Design review of a minibinder against an Algoriphagus RelE/ParE family toxin

The target is a RelE/ParE family toxin from an Algoriphagus type II toxin-antitoxin system, possibly one domain of it. Its site spans helices, strands and loops, and is rich in arginine, lysine and tyrosine.

Target sequence: MARKQIVWSNLASTELASILDFYTVRNNSSRYSLKLLDEIEKVVSALIDNEHLGRLATNKFTRILPFKYYLIFYEVNQHQIEIISIWDNRQNPERKKVH

Starting binder, 94 residues: MKLTKEEIKKALEEIAKEYGDDVLAEDYQEAIDELLKKYGYEISVGIDIDKEEGTATISFFDEVAFKIGSLNPPALIDGFTDAVLEFVEELDAQ

Predicted complex (target, then binder):
Amino acid sequence: MARKQIVWSNLASTELASILDFYTVRNNSSRYSLKLLDEIEKVVSALIDNEHLGRLATNKFTRILPFKYYLIFYEVNQHQIEIISIWDNRQNPERKKVH
Amino acid sequence: MKLTKEEIKKALEEIAKEYGDDVLAEDYQEAIDELLKKYGYEISVGIDIDKEEGTATISFFDEVAFKIGSLNPPALIDGFTDAVLEFVEELDAQ
Repeated sequence: MARKQIVWSNLASTELASILDFYTVRNNSSRYSLKLLDEIEKVVSALIDNEHLGRLATNKFTRILPFKYYLIFYEVNQHQIEIISIWDNRQNPERKKVH
Repeated sequence: MKLTKEEIKKALEEIAKEYGDDVLAEDYQEAIDELLKKYGYEISVGIDIDKEEGTATISFFDEVAFKIGSLNPPALIDGFTDAVLEFVEELDAQ
């Protein structure tokens, strides 16, 4: 039986691109963006062998995998694991208590 | 096993030495994340550096933040170190 394939939704691909662009622009360097991309690709690829690694969401079919300060939303079917969305799990820093 | 001020400072000094002028906020952030995980803490850390203002902010769980008033590497590292230690000690006291 063939291994499941990782498929990226248009939304997740766009969200990832935006995250990487933020760091490239902020840092005037792609060094961290390329490192983060490599790490995200590795953690997502690990789902092929551990498709239930993320917790099940309340809708009973979307799974949530935390990675660093991101939440990776994915869904598993017979033939593929689809990456649905990536959220930045951090709150607005301007509303934090500042020392 | 208990996280010490010396261990935090050493980890950050190694990052500053490794990257020199190319060091990024994310480099410090990842070093802190790794160290906290090693000691069994599950803490969300964010670092923002404002080169225009000349300040940095380190935050925990997007709720508790510490502002460091200098980007000079020794002062910046001491600021991050003190903030991490203070937050960890407050968690341990609970």

All structures here, and every gain, loss or lack of effect, are computed estimates rather than measurements. Each mutant is built from and compared with the reference, the best design so far.

The first mutant has aspartate in place of both Leu24, in a loop, and Glu30, in helix 2. The predicted effect is negative. Leu24 had rested against target Asn27 and Arg31, while Glu30 paired with target Lys35 and Lys68 and hydrogen-bonded to target Tyr32. The mutant cannot be placed reliably, so lost leucine packing is only a possible cause.

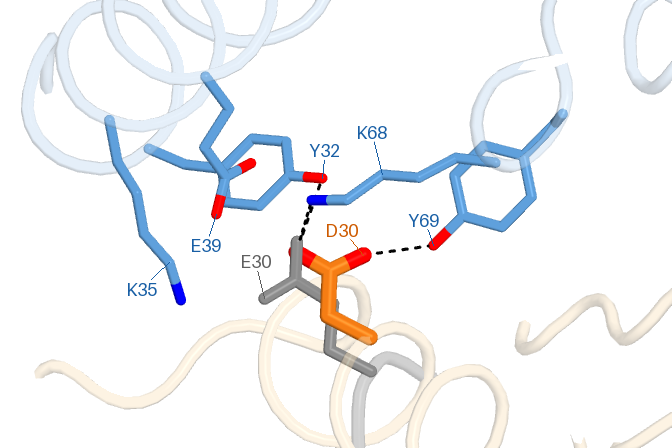
Aspartate (orange) in place of Glu30 (gray), with target residues including Tyr32, Lys35 and Lys68 in blue. Only one of the repeated predictions is pictured each time, with dashes for its possible hydrogen bonds; the discussion ignores those that don't recur across predictions.

With lysine in place of Glu18, in helix 1, the modelled interface holds about level. The binder shifts, but neither side chain keeps contact with the target, which may explain why the charge reversal is tolerated.

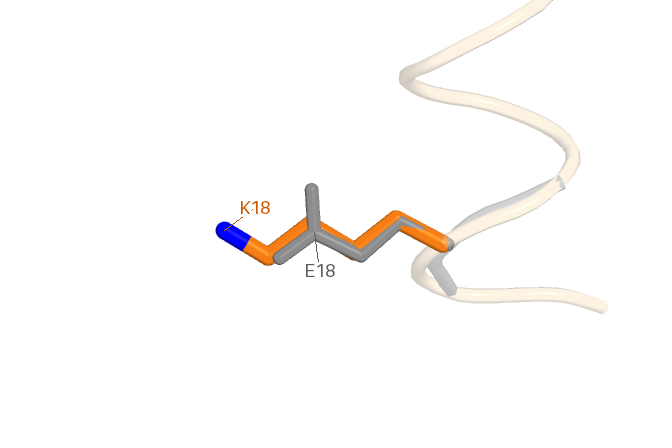
Lysine in place of Glu18, with no target residue close enough to draw.

Proline in place of loop residue Asp62 is predicted to destabilize the complex. The aspartate had grazed target Arg90 and Lys96. The binder moves and gains contacts, including backbone hydrogen bonds to target Glu94 and Arg95, but its Glu30 loses the hydrogen bond to target Tyr32. Proline's rigidity may force an unfavorable trade.

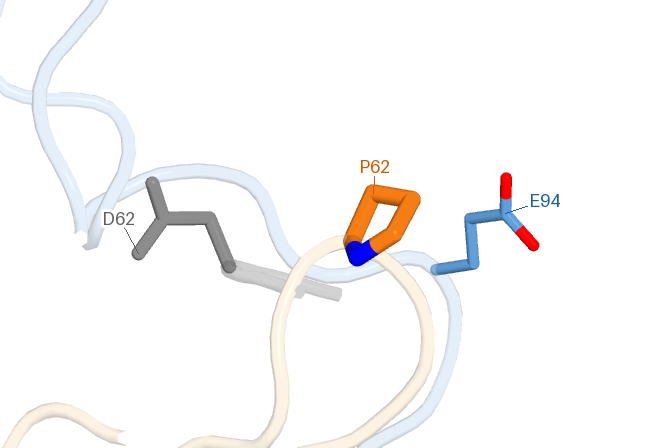
Proline in place of Asp62, with target Glu94.

Isoleucine in place of Asp27, in helix 2, makes the design far less likely to bind, by the model. Asp27 had formed a salt bridge with target Arg31, which a hydrocarbon side chain cannot do, and no dependable binding arrangement emerges. That charge pair appears to be an anchor.

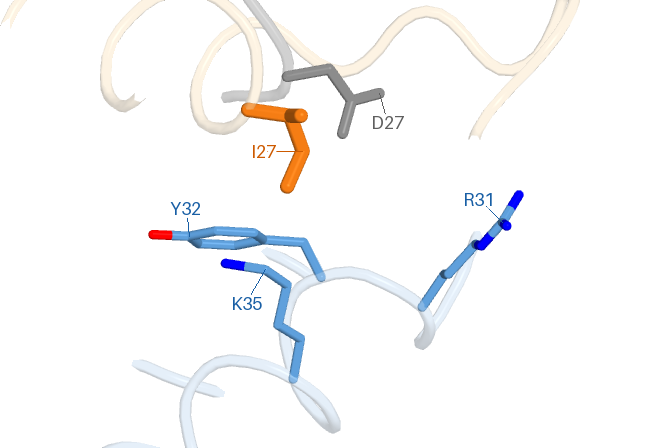
Isoleucine in place of Asp27, with target Arg31, Tyr32 and Lys35.

With glutamine in place of Tyr19 in helix 1 and glutamate in place of Asp48 in strand 1, the modelled interface deteriorates. Tyr19 had lain against target Arg31, and Asp48 had paired with target Arg26. The mutant's placement is uncertain; the missing ring, the longer acid or both could be responsible.

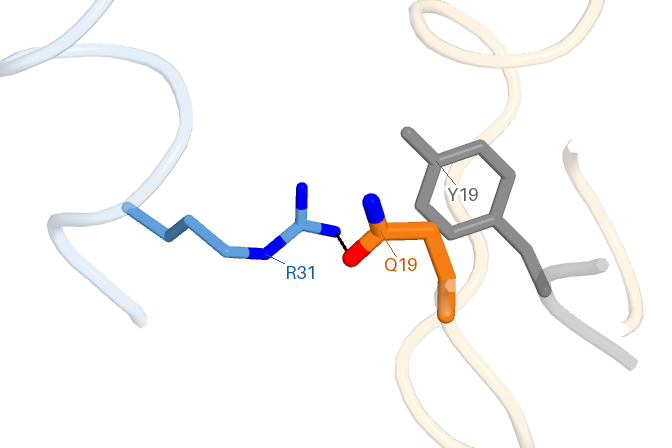
Glutamine in place of Tyr19, with target Arg31.

Alanine in place of Glu63 and proline in place of Ala65, both in a loop, have a roughly neutral predicted effect. The old residues only brushed target Lys96, Lys97 and Val98, so there was probably little to lose. Their replacements make no lasting contact.

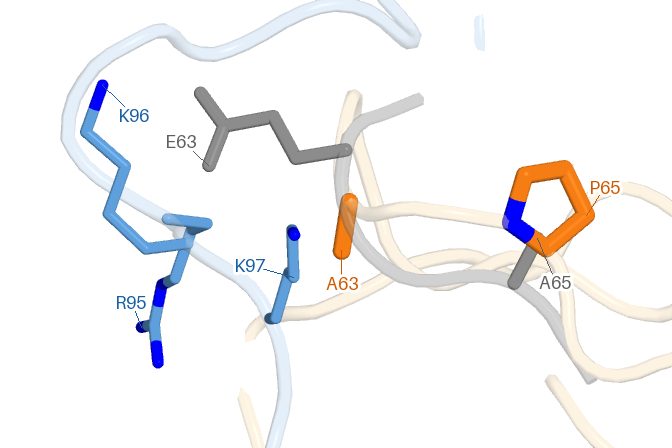
Alanine in place of Glu63 and proline in place of Ala65, with target Arg95, Lys96 and Lys97.

Arginine in place of Gln29, in helix 2, leaves predicted stability about the same. It preserves the packing and hydrogen bond with target Tyr69 and adds a bond to target Tyr32, but its positive charge lies near target Arg90, perhaps cancelling the gain. The starting design remains the reference.

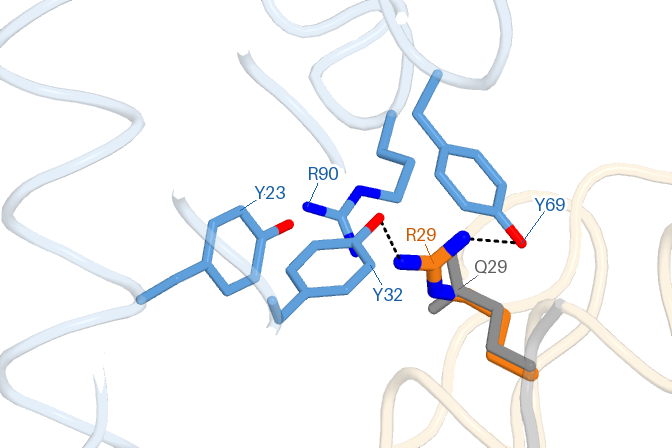
Arginine in place of Gln29, with target Tyr23, Tyr32, Tyr69 and Arg90.

The next mutant combines phenylalanine in place of Leu24, aspartate in place of Glu30 and, in strand 1, arginine in place of Gly46. The modelled interface improves, and this becomes the reference. As the binder shifts, Phe24 retains leucine's partners and also covers target Ser29. Asp30 keeps glutamate's contacts, while Arg46 lies against target Arg90 despite their like charges. Added packing plausibly helps, though no edit can be credited alone. Since Asp30 is tolerated here, Asp24 looks the likelier problem in the first mutant.

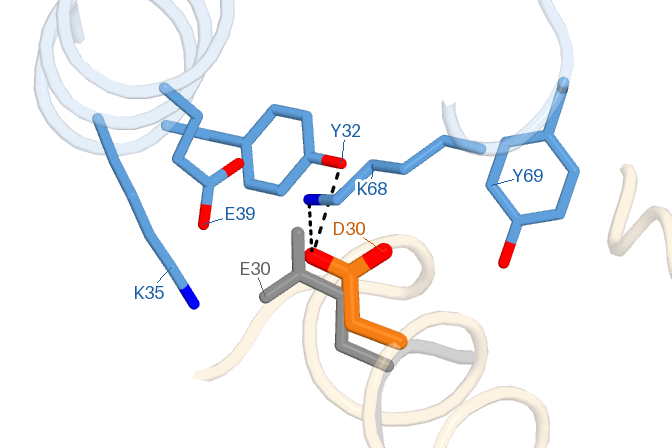
Aspartate in place of Glu30, with target Tyr32, Lys35, Glu39, Lys68 and Tyr69.

Glutamate in place of Arg46, with asparagine in place of Asp62, leaves the design about as likely to bind, by the model. Glu46 gives up contact with target Arg90, so lost packing may be offset by relieved repulsion. Binder position 62 exchanges a backbone hydrogen bond to target Arg95 for a glancing contact with target Lys96. Neither edit is kept.

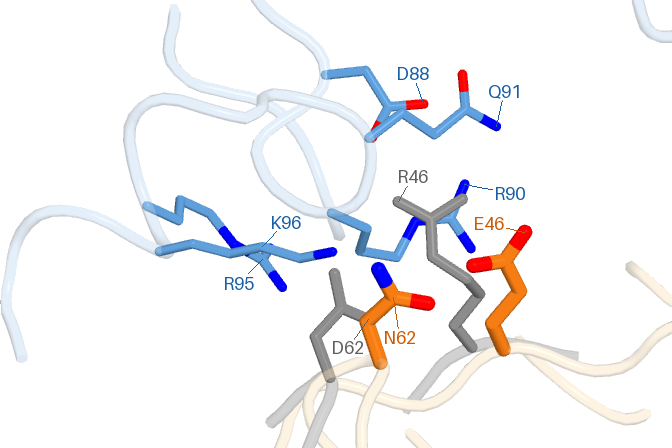
Glutamate in place of Arg46 and asparagine in place of Asp62, with target residues including Arg90, Arg95 and Lys96.

Glutamate in place of loop residue Val64 is predicted to stabilize the complex, and is carried forward. Valine had no persistent contact, and glutamate only skims target Pro66 and Leu71, which hardly explains the gain. The benefit may come from repositioning: binder Asp33 now forms a salt bridge with target Lys68, binder Ser44 meets the same lysine, and binder Arg46 settles against target Tyr69. In exchange, binder Gln29 and Asp30 give up some interactions.

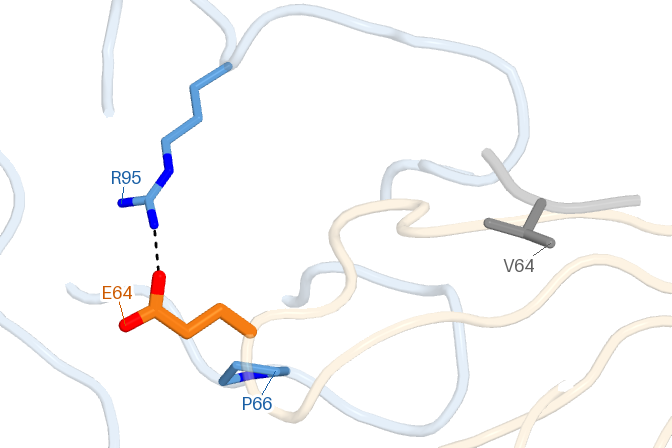
Glutamate in place of Val64, with target Pro66 and Arg95.

For lysine in place of Glu18 together with phenylalanine in place of loop residue Lys67, the predicted effect is strongly negative. The binder shifts, and Phe67 meets target Pro93 where lysine had no regular partner. Binder position 18 still makes no lasting contact, and its edit was neutral on the starting design. These contacts do not explain the drop.

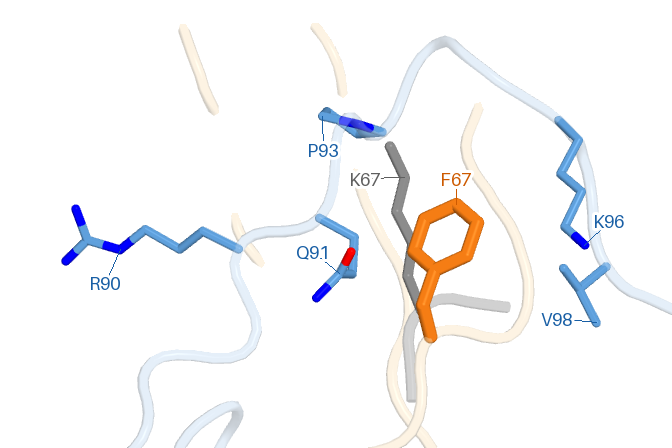
Phenylalanine in place of Lys67, with target residues including Arg90, Gln91 and Pro93.

With glycine in place of Phe66, in the same loop, the modelled interface deteriorates sharply. Packing against target Arg95 disappears and the binder moves, making some contacts elsewhere but losing those with target Lys68 and Tyr69 that arrived with binder Glu64. Glycine may leave the loop too flexible or too poorly packed.

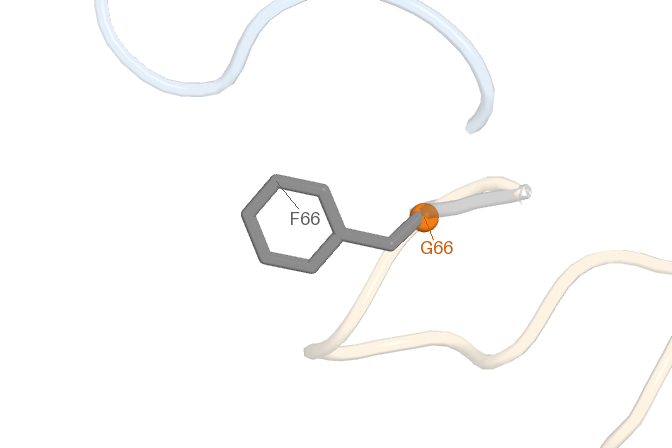
Glycine in place of Phe66, with no target residue near enough to show.

Asparagine in place of Ser44 in strand 1, with phenylalanine in place of Lys67, makes the design more likely to bind, by the model. Both edits enter the reference. Asn44 sits against target Lys68 as serine did, Phe67 lies on target Arg90, and binder Asp22 gains a salt bridge to target Arg31. Aromatic rings suit arginine's flat, charged end, but Phe67 also appeared in a much poorer mutant, so any benefit seems to depend on context.

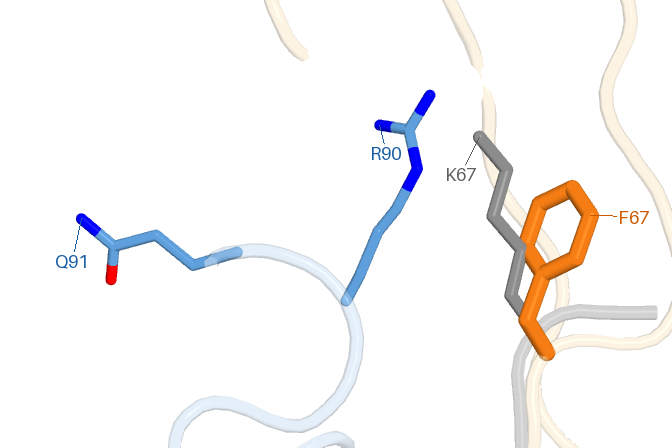
Phenylalanine in place of Lys67, with target Arg90 and Gln91.

Little predicted change follows from valine in place of Phe66 and methionine in place of Leu85, in helix 3, and the reference stands. Phe66 by now only grazes target Arg55 and Asn89, and valine still brushes the latter. Binder position 85 stays out of the interface. A ring at binder position 66 thus seems dispensable in this arrangement.

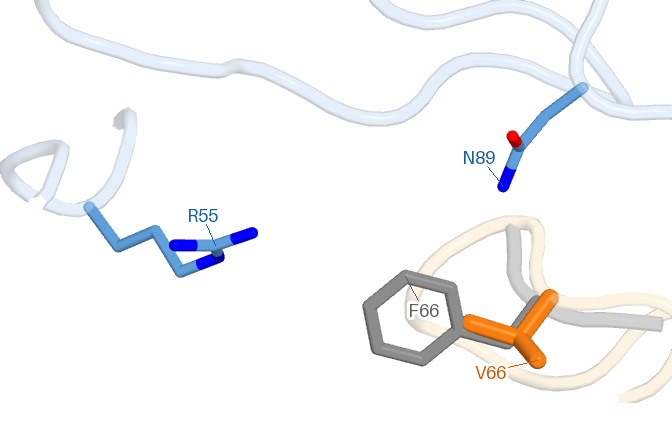
Valine in place of Phe66, with target Arg55 and Asn89.

Another mutant has glutamate in place of loop residue Asp22, tyrosine in place of Asp30 and proline in place of Phe61, in strand 2. It is predicted to destabilize the complex greatly. The binder docks differently: Glu22 leaves target Arg31 for a backbone hydrogen bond to target Lys35, and Tyr30 packs against target Lys68 and Tyr69 but forfeits aspartate's salt bridges. Pro61 loses the ring's contacts with target Tyr69 and Arg90, and proline generally suits strands poorly. Any of these could contribute.

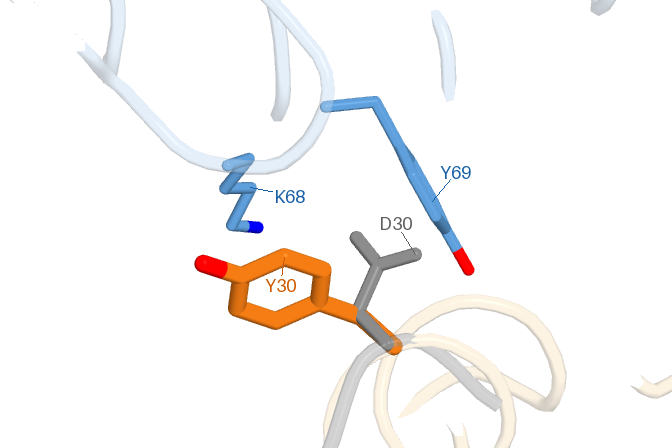
Tyrosine in place of Asp30, with target Lys68 and Tyr69.

With aspartate in place of Glu26 in helix 2 and asparagine in place of Arg46, the modelled interface is about as good as before, and neither edit is retained. The shorter acid maintains the salt bridge to target Arg26, the hydrogen bond to target Asn27 and the packing against target Tyr23 and Tyr32. Asn46 stays on target Tyr69 and trades a salt bridge with target Asp88 for packing and hydrogen bonding with target Arg90, apparently an even exchange.

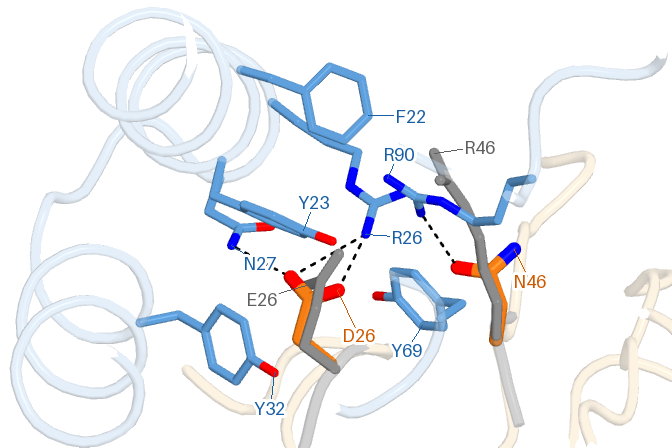
Aspartate in place of Glu26 and asparagine in place of Arg46, with target residues including Arg26, Asn27, Tyr69 and Arg90.

The best design overall carries Phe24, Asp30, Asn44, Arg46, Glu64 and Phe67. By the model, it is far more likely to bind than the starting design, and its interface is predicted with confidence.

Its sequence: MKLTKEEIKKALEEIAKEYGDDVFAEDYQDAIDELLKKYGYEINVRIDIDKEEGTATISFFDEEAFFIGSLNPPALIDGFTDAVLEFVEELDAQ

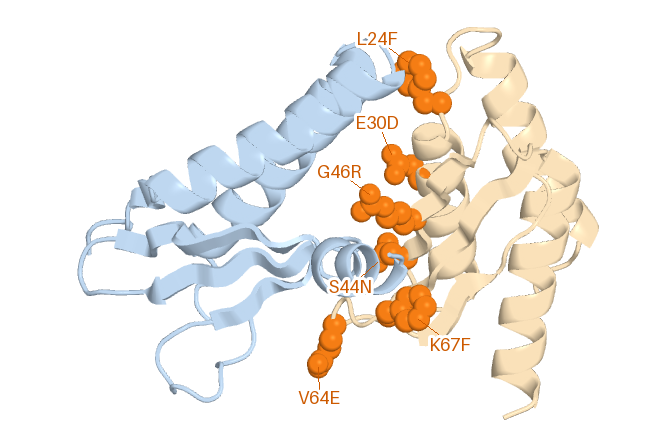
The whole complex, with the target pale blue, the binder pale orange and side chains that differ from the start as orange spheres.

The predictions favor acidic binder residues facing the target's basic ones. The clearest case is Asp27, which joins Asp22 in holding target Arg31. Either acid serves at binder position 26, opposite target Arg26, and at position 30, opposite target Lys35 and Lys68. In the best design, binder Asp48 also pairs with target Arg26, and binder Glu64 with target Arg55.

Around these charges, the predictions favor aromatic packing: binder Tyr19 and Phe24 against target Arg31, and binder Phe61 and Phe67 against target Arg90, though each was tested only alongside other edits. Binder positions 29 and 46, by target Tyr69, accept different polar side chains. The edits to avoid are a hydrophobic replacement for Asp27, proline at 62 and glycine at 66. On the weaker evidence of combined edits, glutamine at 19, aspartate at 24, tyrosine at 30, proline at 61 and longer acids at 22 and 48 also warrant caution, as does pairing Lys18 with Phe67.